# Side-chain requirements of a minibinder for an Aeromicrobium DUF1795 protein

A site made of exposed strands and loops poses a mixed chemical problem: its backbone groups need hydrogen-bond partners, while the nonpolar side chains beside them need cover from water. Such a site, on a DUF1795 domain-containing protein from Aeromicrobium, was the target of a 63-residue minibinder.

Target sequence: MAQLPIDLTLRLPDPGWLVADPAELGLPGAAFAATRPEPGAVFAPLLTVSGGLRDATEDVAVVAEESLAVFAEQVADAEVVDRVMSGTPTAPGVSQVLAGRAPLQGRQREVRQAQVVATAPTRDGDRRAVVVFTLTCLAEQLGTLGPQLQTFVASARPEGA

Starting binder sequence: MIKIENQEDKFAKELTKLAVKLYKYQRLRSAEEPGSEKFEKYEKLYNETYEKYKEVMEKRRKS

The binder began with a short strand, paired with the target's Leu8 to Leu10, followed by two helices lying across the target's Leu18 and its Pro37 to Ala44 loop. All structures and binding outcomes described here were computed, and none was measured. At each step, a script applied substitutions to the working design, the best one found up to that point.

## 1. Q7E

Carrying Q7E, the binder was predicted to bind far worse than the starting design, which was retained. Gln7, in the loop after the binder's strand, had grazed the target's Leu12 and Val19, whereas glutamate made no lasting contact. A charge is costly to remove from water and probably suited these nonpolar neighbours poorly.

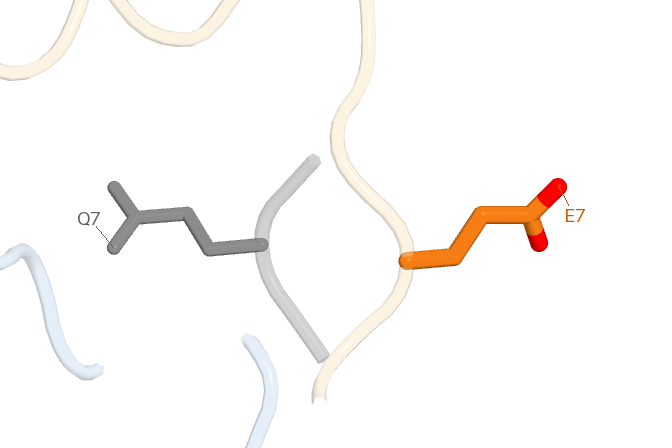
Q7E, with the old side chain in gray and the new in orange; target residues, blue in the close-ups, are too distant to be drawn here. The close-ups each come from a single predicted structure, whose polar contacts are dashed; the text goes by what most predictions agree on, which may be fewer bonds.

## 2. L22P and Y53F

Following L22P and Y53F, the target was expected to be bound far more weakly, and neither was kept. Leu22, in the binder's first helix, had rested on the target's Pro37, and Tyr53, in the second, on its Leu18. The variant could not be placed reliably. Proline disrupts helices, making it the likelier cause, although the pair was not separated.

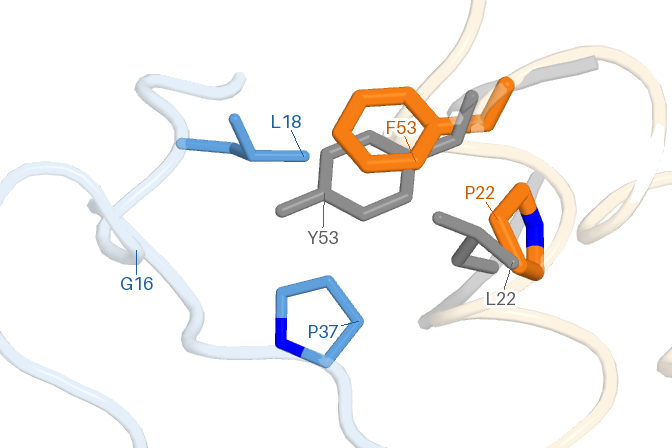
L22P and Y53F, with the target's Gly16, Leu18 and Pro37.

## 3. E5M and L22Y

Predicted binding after E5M and L22Y deteriorated sharply, and both were discarded. The binder's Glu5 had touched the target's Thr9, hydrogen-bonded to the Leu10 backbone and formed a salt bridge with Arg11. Methionine cannot supply that charge, and tyrosine may have fitted badly against the target's Pro37. With no dependable pose, both explanations remained conjecture.

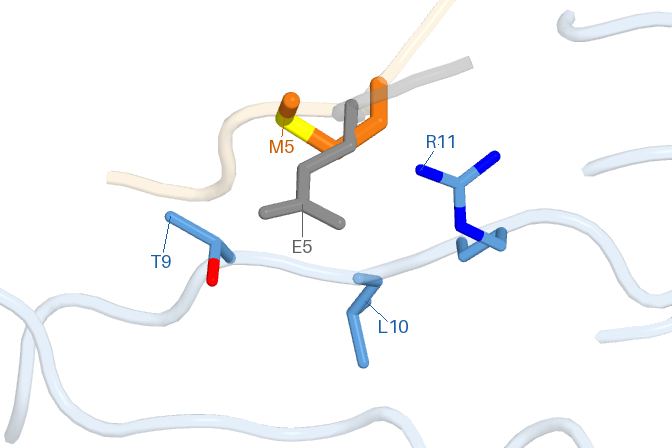
E5M, with the target's Thr9, Leu10 and Arg11.

## 4. Y53I

In predicted binding, the Y53I variant was improved, and it became the working design. Isoleucine lay against the target's Leu18, as tyrosine had. Elsewhere, the binder's Val20 gained contact with the target's Ala20, while its Tyr23 and Ser30 lost interactions with the target's Thr35 and Val42. These small exchanges did not clearly explain the gain.

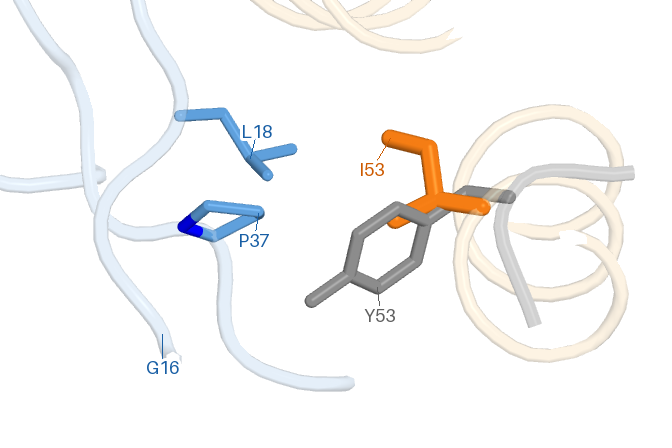
Y53I, with the target's Gly16, Leu18 and Pro37.

## 5. I2A and Y23F

With I2A and Y23F, the binder was predicted to bind worse than the working design and was set aside. Ile2, on the binder's strand, had filled a hydrophobic patch formed by the target's Leu4, Leu10, Ala31, Phe32 and Val49; alanine reached only Phe32. Phe23, in the first helix, kept the contact with the target's Leu25 and added Leu46. The uncovered patch therefore seemed the more probable cause.

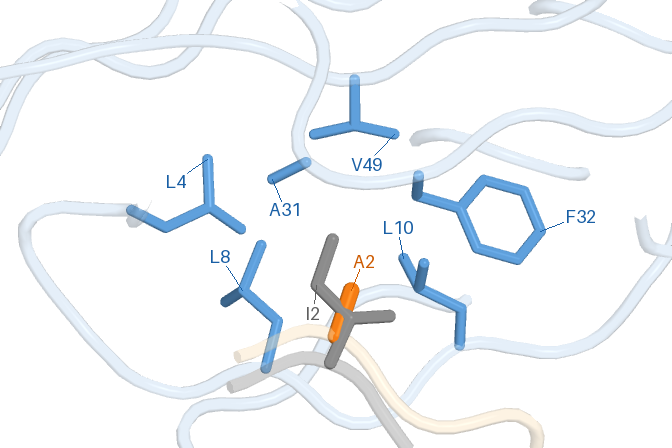
I2A, with the target's Leu4, Leu10, Ala31, Phe32 and Val49.

## 6. I4W and Y50I

After I4W and Y50I, the target was expected to be bound less well, so neither was carried forward. On the binder's strand, Trp4 kept the target's Leu10 and Phe32 but exchanged Leu12 for Val19. In the second helix, Ile50 retained the target's Pro37 and Pro39 but lost Glu38, which tyrosine had also covered. Either change of shape could have been responsible.

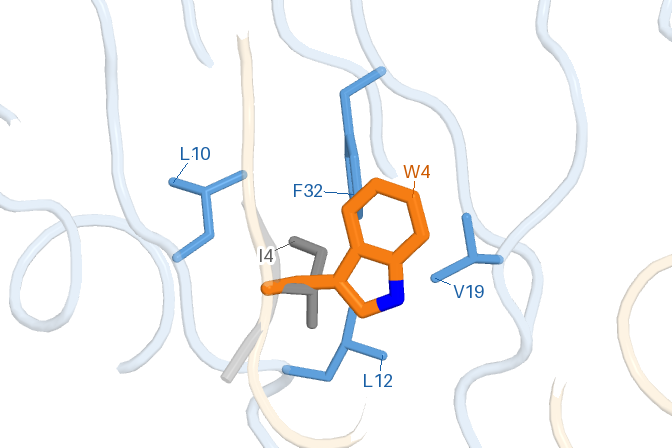
I4W, with the target's Leu10, Leu12, Val19 and Phe32.

## 7. M1F and E5D

Computed binding after M1F and E5D deteriorated, and the pair was dropped. The binder's Phe1 preserved the backbone hydrogen bonds to the target's Asp7 and Leu8 and added packing against Asp7. Its Asp5 still bonded to the target's Leu10 and formed the salt bridge with Arg11. With the main interactions intact, the contacts did not account for the decline.

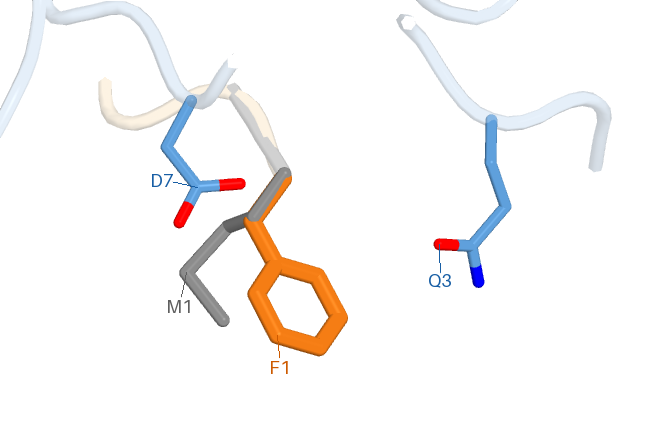
M1F, with the target's Gln3 and Asp7.

## 8. Q7W and T16K

The variant with Q7W and T16K showed improved predicted binding and became the working design. Where the binder's Gln7 had only brushed the target's Leu12, tryptophan lay against Leu12, Leu18 and Val19. In the first helix, Lys16 replaced threonine's hydrogen bond to the target's Val19 backbone with packing on that residue. Covering nonpolar surface with an indole was a plausible benefit, consistent with the poor showing of glutamate here, but the contributions were not isolated.

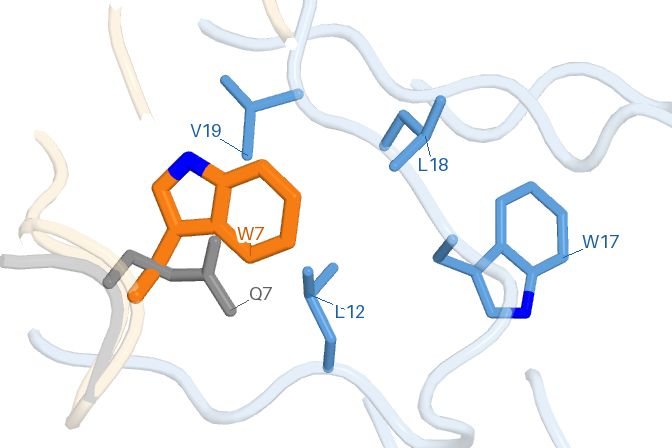
Q7W, with the target's Leu12, Trp17, Leu18 and Val19.

## 9. I4T and K16I

Carrying I4T and K16I, the binder was predicted to bind far worse, and the working design stood. No credible pose emerged. Threonine would have brought a hydroxyl among the target's Leu10, Leu12 and Phe32, while a branched isoleucine might have sat poorly where lysine's flexible chain had met the target's Val19. Either could have contributed.

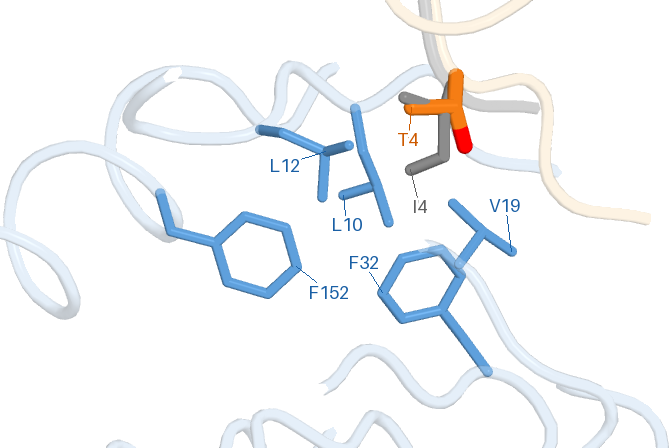
I4T, with the target's Leu10, Leu12, Val19, Phe32 and Phe152.

## 10. Y50F

Following Y50F, the target was expected to be bound about as well as before, and tyrosine was kept. Phenylalanine covered the same target residues, Pro37, Glu38 and Pro39. Aromatic rings stack well on prolines, so the ring appeared to do the work here, with the hydroxyl dispensable.

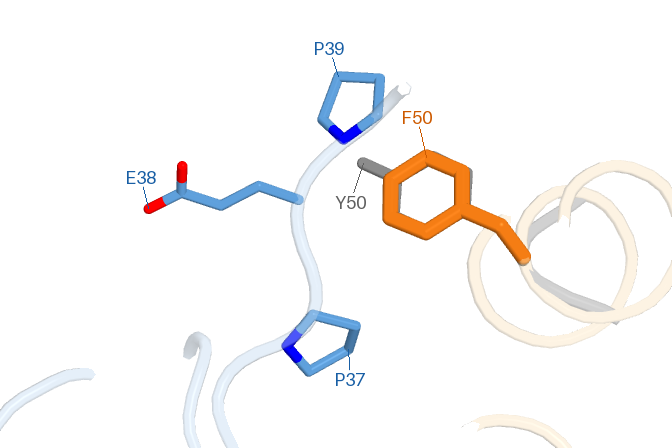
Y50F, with the target's Pro37, Glu38 and Pro39.

## 11. I4F

Predicted binding after I4F deteriorated greatly, and the substitution was rejected. Phenylalanine touched the target's Leu10, Leu12 and Phe32, just as isoleucine had, but the binder's Trp7 lost its hold on the target's Leu12 and Leu18. The ring may have disturbed neighbouring packing. Size alone was an inadequate explanation, since the variant with the larger Trp4 had suffered less, albeit in a different background.

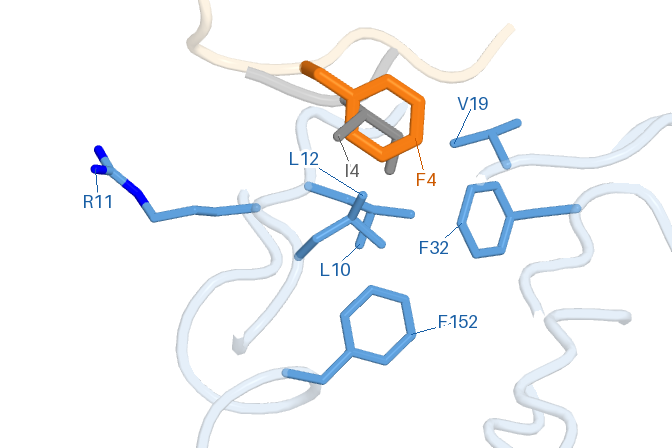
I4F, with the target's Leu10, Leu12, Val19 and Phe32.

## 12. R29S and Y50D

In computed binding, the variant with R29S and Y50D was severely impaired and was not retained. The binder's Ser29 lost arginine's hydrogen bond to the target's Ala41 backbone. Asp50 kept the target's Pro39 and bonded to the Gly40 backbone, but gave up Pro37 and Glu38, whose charge may have repelled it. The binder's distant Trp7 also lost its packing, suggesting a wider shift of the interface.

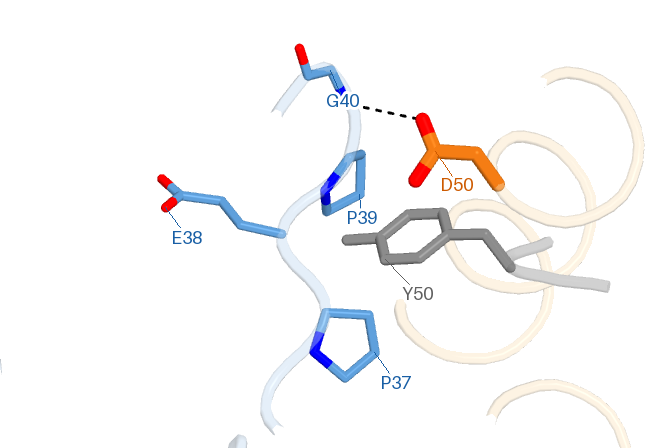
Y50D, with the target's Pro37, Glu38, Pro39 and Gly40.

## 13. N47S

With N47S, the binder was predicted to bind much like the working design, which stayed in place. Asn47, in the binder's second helix, had only skimmed the target's Gly40, and serine made no persistent contact. The position appeared peripheral.

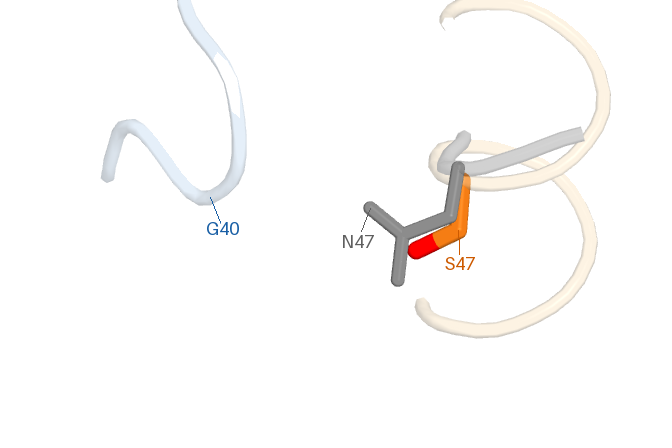
N47S, with the target's Gly40.

## 14. Q26S and E32Q

After Q26S and E32Q, the target was expected to be bound about equally well, and neither was adopted. The binder's Gln26, in the first helix, had lain against the target's Phe43 and Ala44 and bonded to the Ala44 backbone; serine made only glancing contact. Loop residue 32 remained marginal to the target's Gln105 and Gly106. The interactions of Gln26 thus seemed to bring little net benefit.

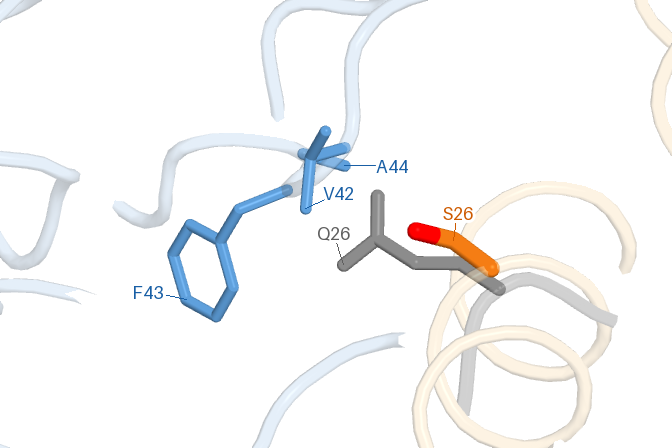
Q26S, with the target's Val42, Phe43 and Ala44.

## 15. L15M and Y46D

Modelled binding after L15M and Y46D deteriorated, and both were discarded. Met15, in the binder's first helix, only brushed the target's Leu18 and Val19, as leucine had. In the second helix, Asp46 lost tyrosine's hydrogen bond to the target's Glu38 backbone, and the binder's Tyr50 also lost contact with Glu38. A short acid near an acidic loop residue was the likelier liability.

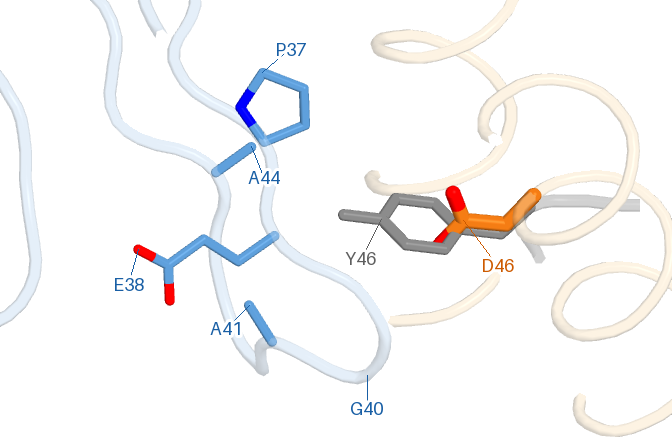
Y46D, with the target's Pro37, Glu38, Gly40, Ala41 and Ala44.

## 16. Q26A and I53Y

The variant with Q26A and I53Y was improved in predicted binding and became the working design. The binder's Ala26 scarcely reached the target's Ala44, while the restored Tyr53 spanned the target's Leu18 and Pro37. The binder's Asn6 also gained packing on the target's Arg11 and a hydrogen bond to the Leu12 backbone. Because removing Tyr53 had helped earlier, its value probably depended on context. Small, helix-favouring alanine may have eased the fit, but was not tested alone.

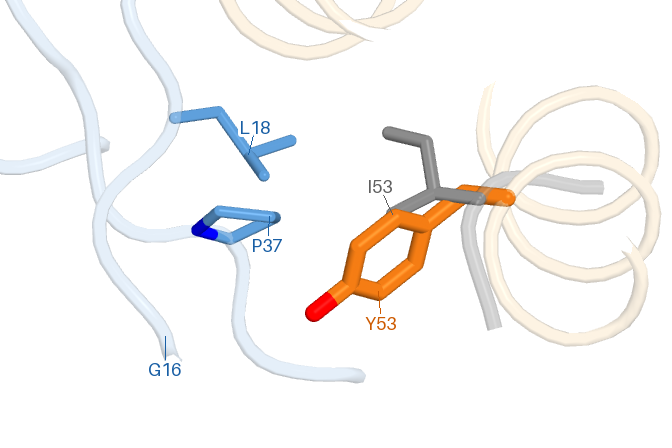
I53Y, with the target's Gly16, Leu18 and Pro37.

## 17. R27T and R29L

Carrying R27T and R29L, the binder was predicted to bind about as well as the working design, which was kept. In the first helix, Thr27 lost arginine's contact with the target's Phe43 and its bond to the Ala44 backbone. Leu29 gave up the bond to the target's Ala41. Neither arginine appeared essential, pointing to Y50D as the likelier problem in step 12.

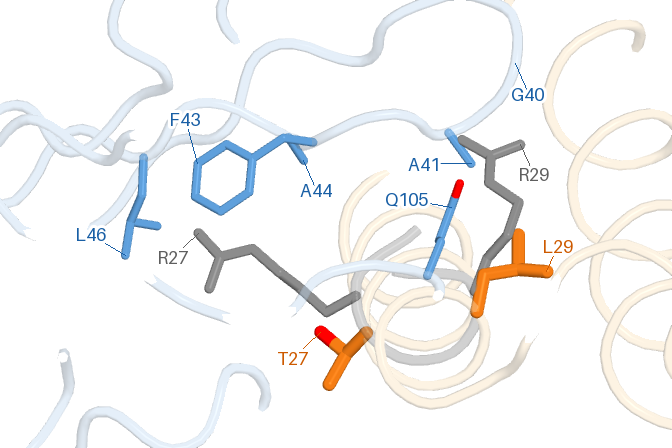
R27T and R29L, with the target's Ala41, Phe43, Ala44 and Gln105.

## 18. I2V and R27Q

Following I2V and R27Q, the expected binding was essentially unchanged, and neither was carried forward. The binder's Val2 kept the target's Leu4 and Phe32 but lost Leu10, Ala31 and Val49, while Gln27 only grazed the target's Phe43. Valine apparently covered enough of the hydrophobic patch, where alanine may not have.

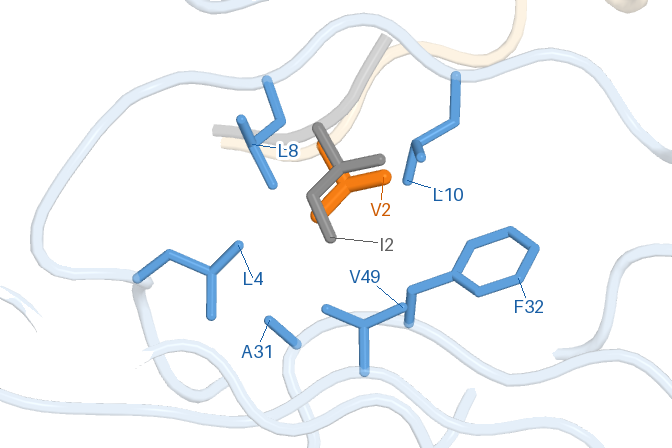
I2V, with the target's Leu4, Leu10, Ala31, Phe32 and Val49.

## 19. L22A

Predicted binding after L22A deteriorated sharply, and leucine was retained. The binder's Leu22 had rested on the target's Pro37; with alanine, no reliable pose was found. This isolated substitution agreed with the paired proline and tyrosine variants. Leucine may have both fitted Pro37 and supported the binder's own helical packing.

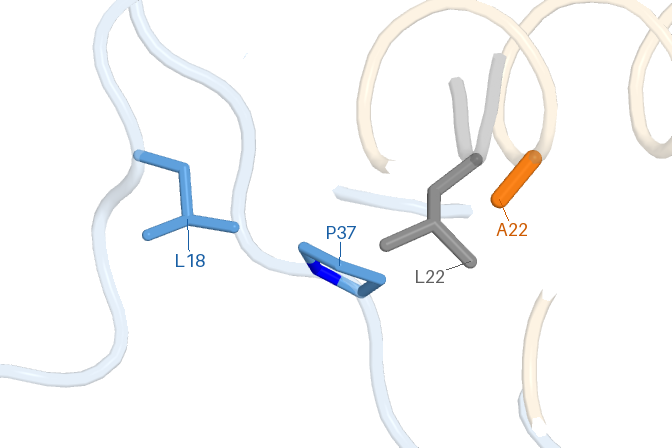
L22A, with the target's Leu18 and Pro37.

## What the target asks of a binder

The best design came from step 16. It differed from the start by Q7W, T16K and Q26A, and was predicted to bind far better, with a confidently modelled interface.

Final binder sequence: MIKIENWEDKFAKELKKLAVKLYKYARLRSAEEPGSEKFEKYEKLYNETYEKYKEVMEKRRKS

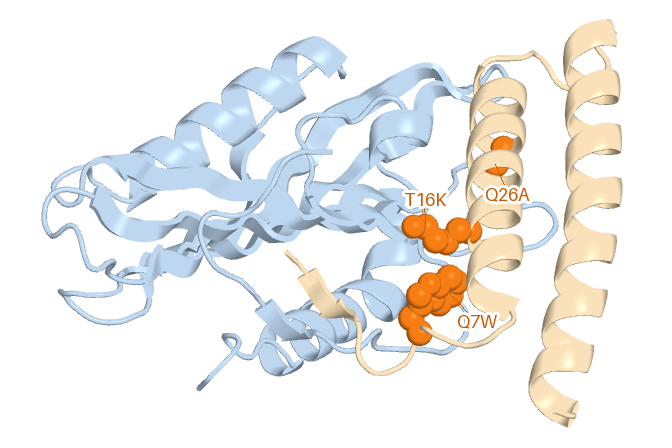
The final complex, with the target in pale blue, the binder in pale orange and side chains differing from the start as orange spheres.

The predictions favoured a binder strand paired with the target's Leu8 to Leu10, carrying isoleucine or valine at position 2 and isoleucine at position 4, with Glu5 facing the target's Arg11. They favoured tryptophan at binder position 7, introduced alongside Lys16, over the target's Leu12, Leu18 and Val19. Along the target's proline-containing loop, they favoured the binder's Leu22, Tyr46 and an aromatic ring at position 50. Position 53 accepted isoleucine or tyrosine against the target's Leu18, position 26 could be small, and positions 27, 29, 32 and 47 tolerated change.

The predictions disfavoured glutamate at binder position 7, phenylalanine at 4 and alanine at 22. On the weaker evidence of paired substitutions, they also disfavoured alanine at 2, threonine or tryptophan at 4, proline or tyrosine at 22, and aspartate at 46 or 50, near the target's Glu38.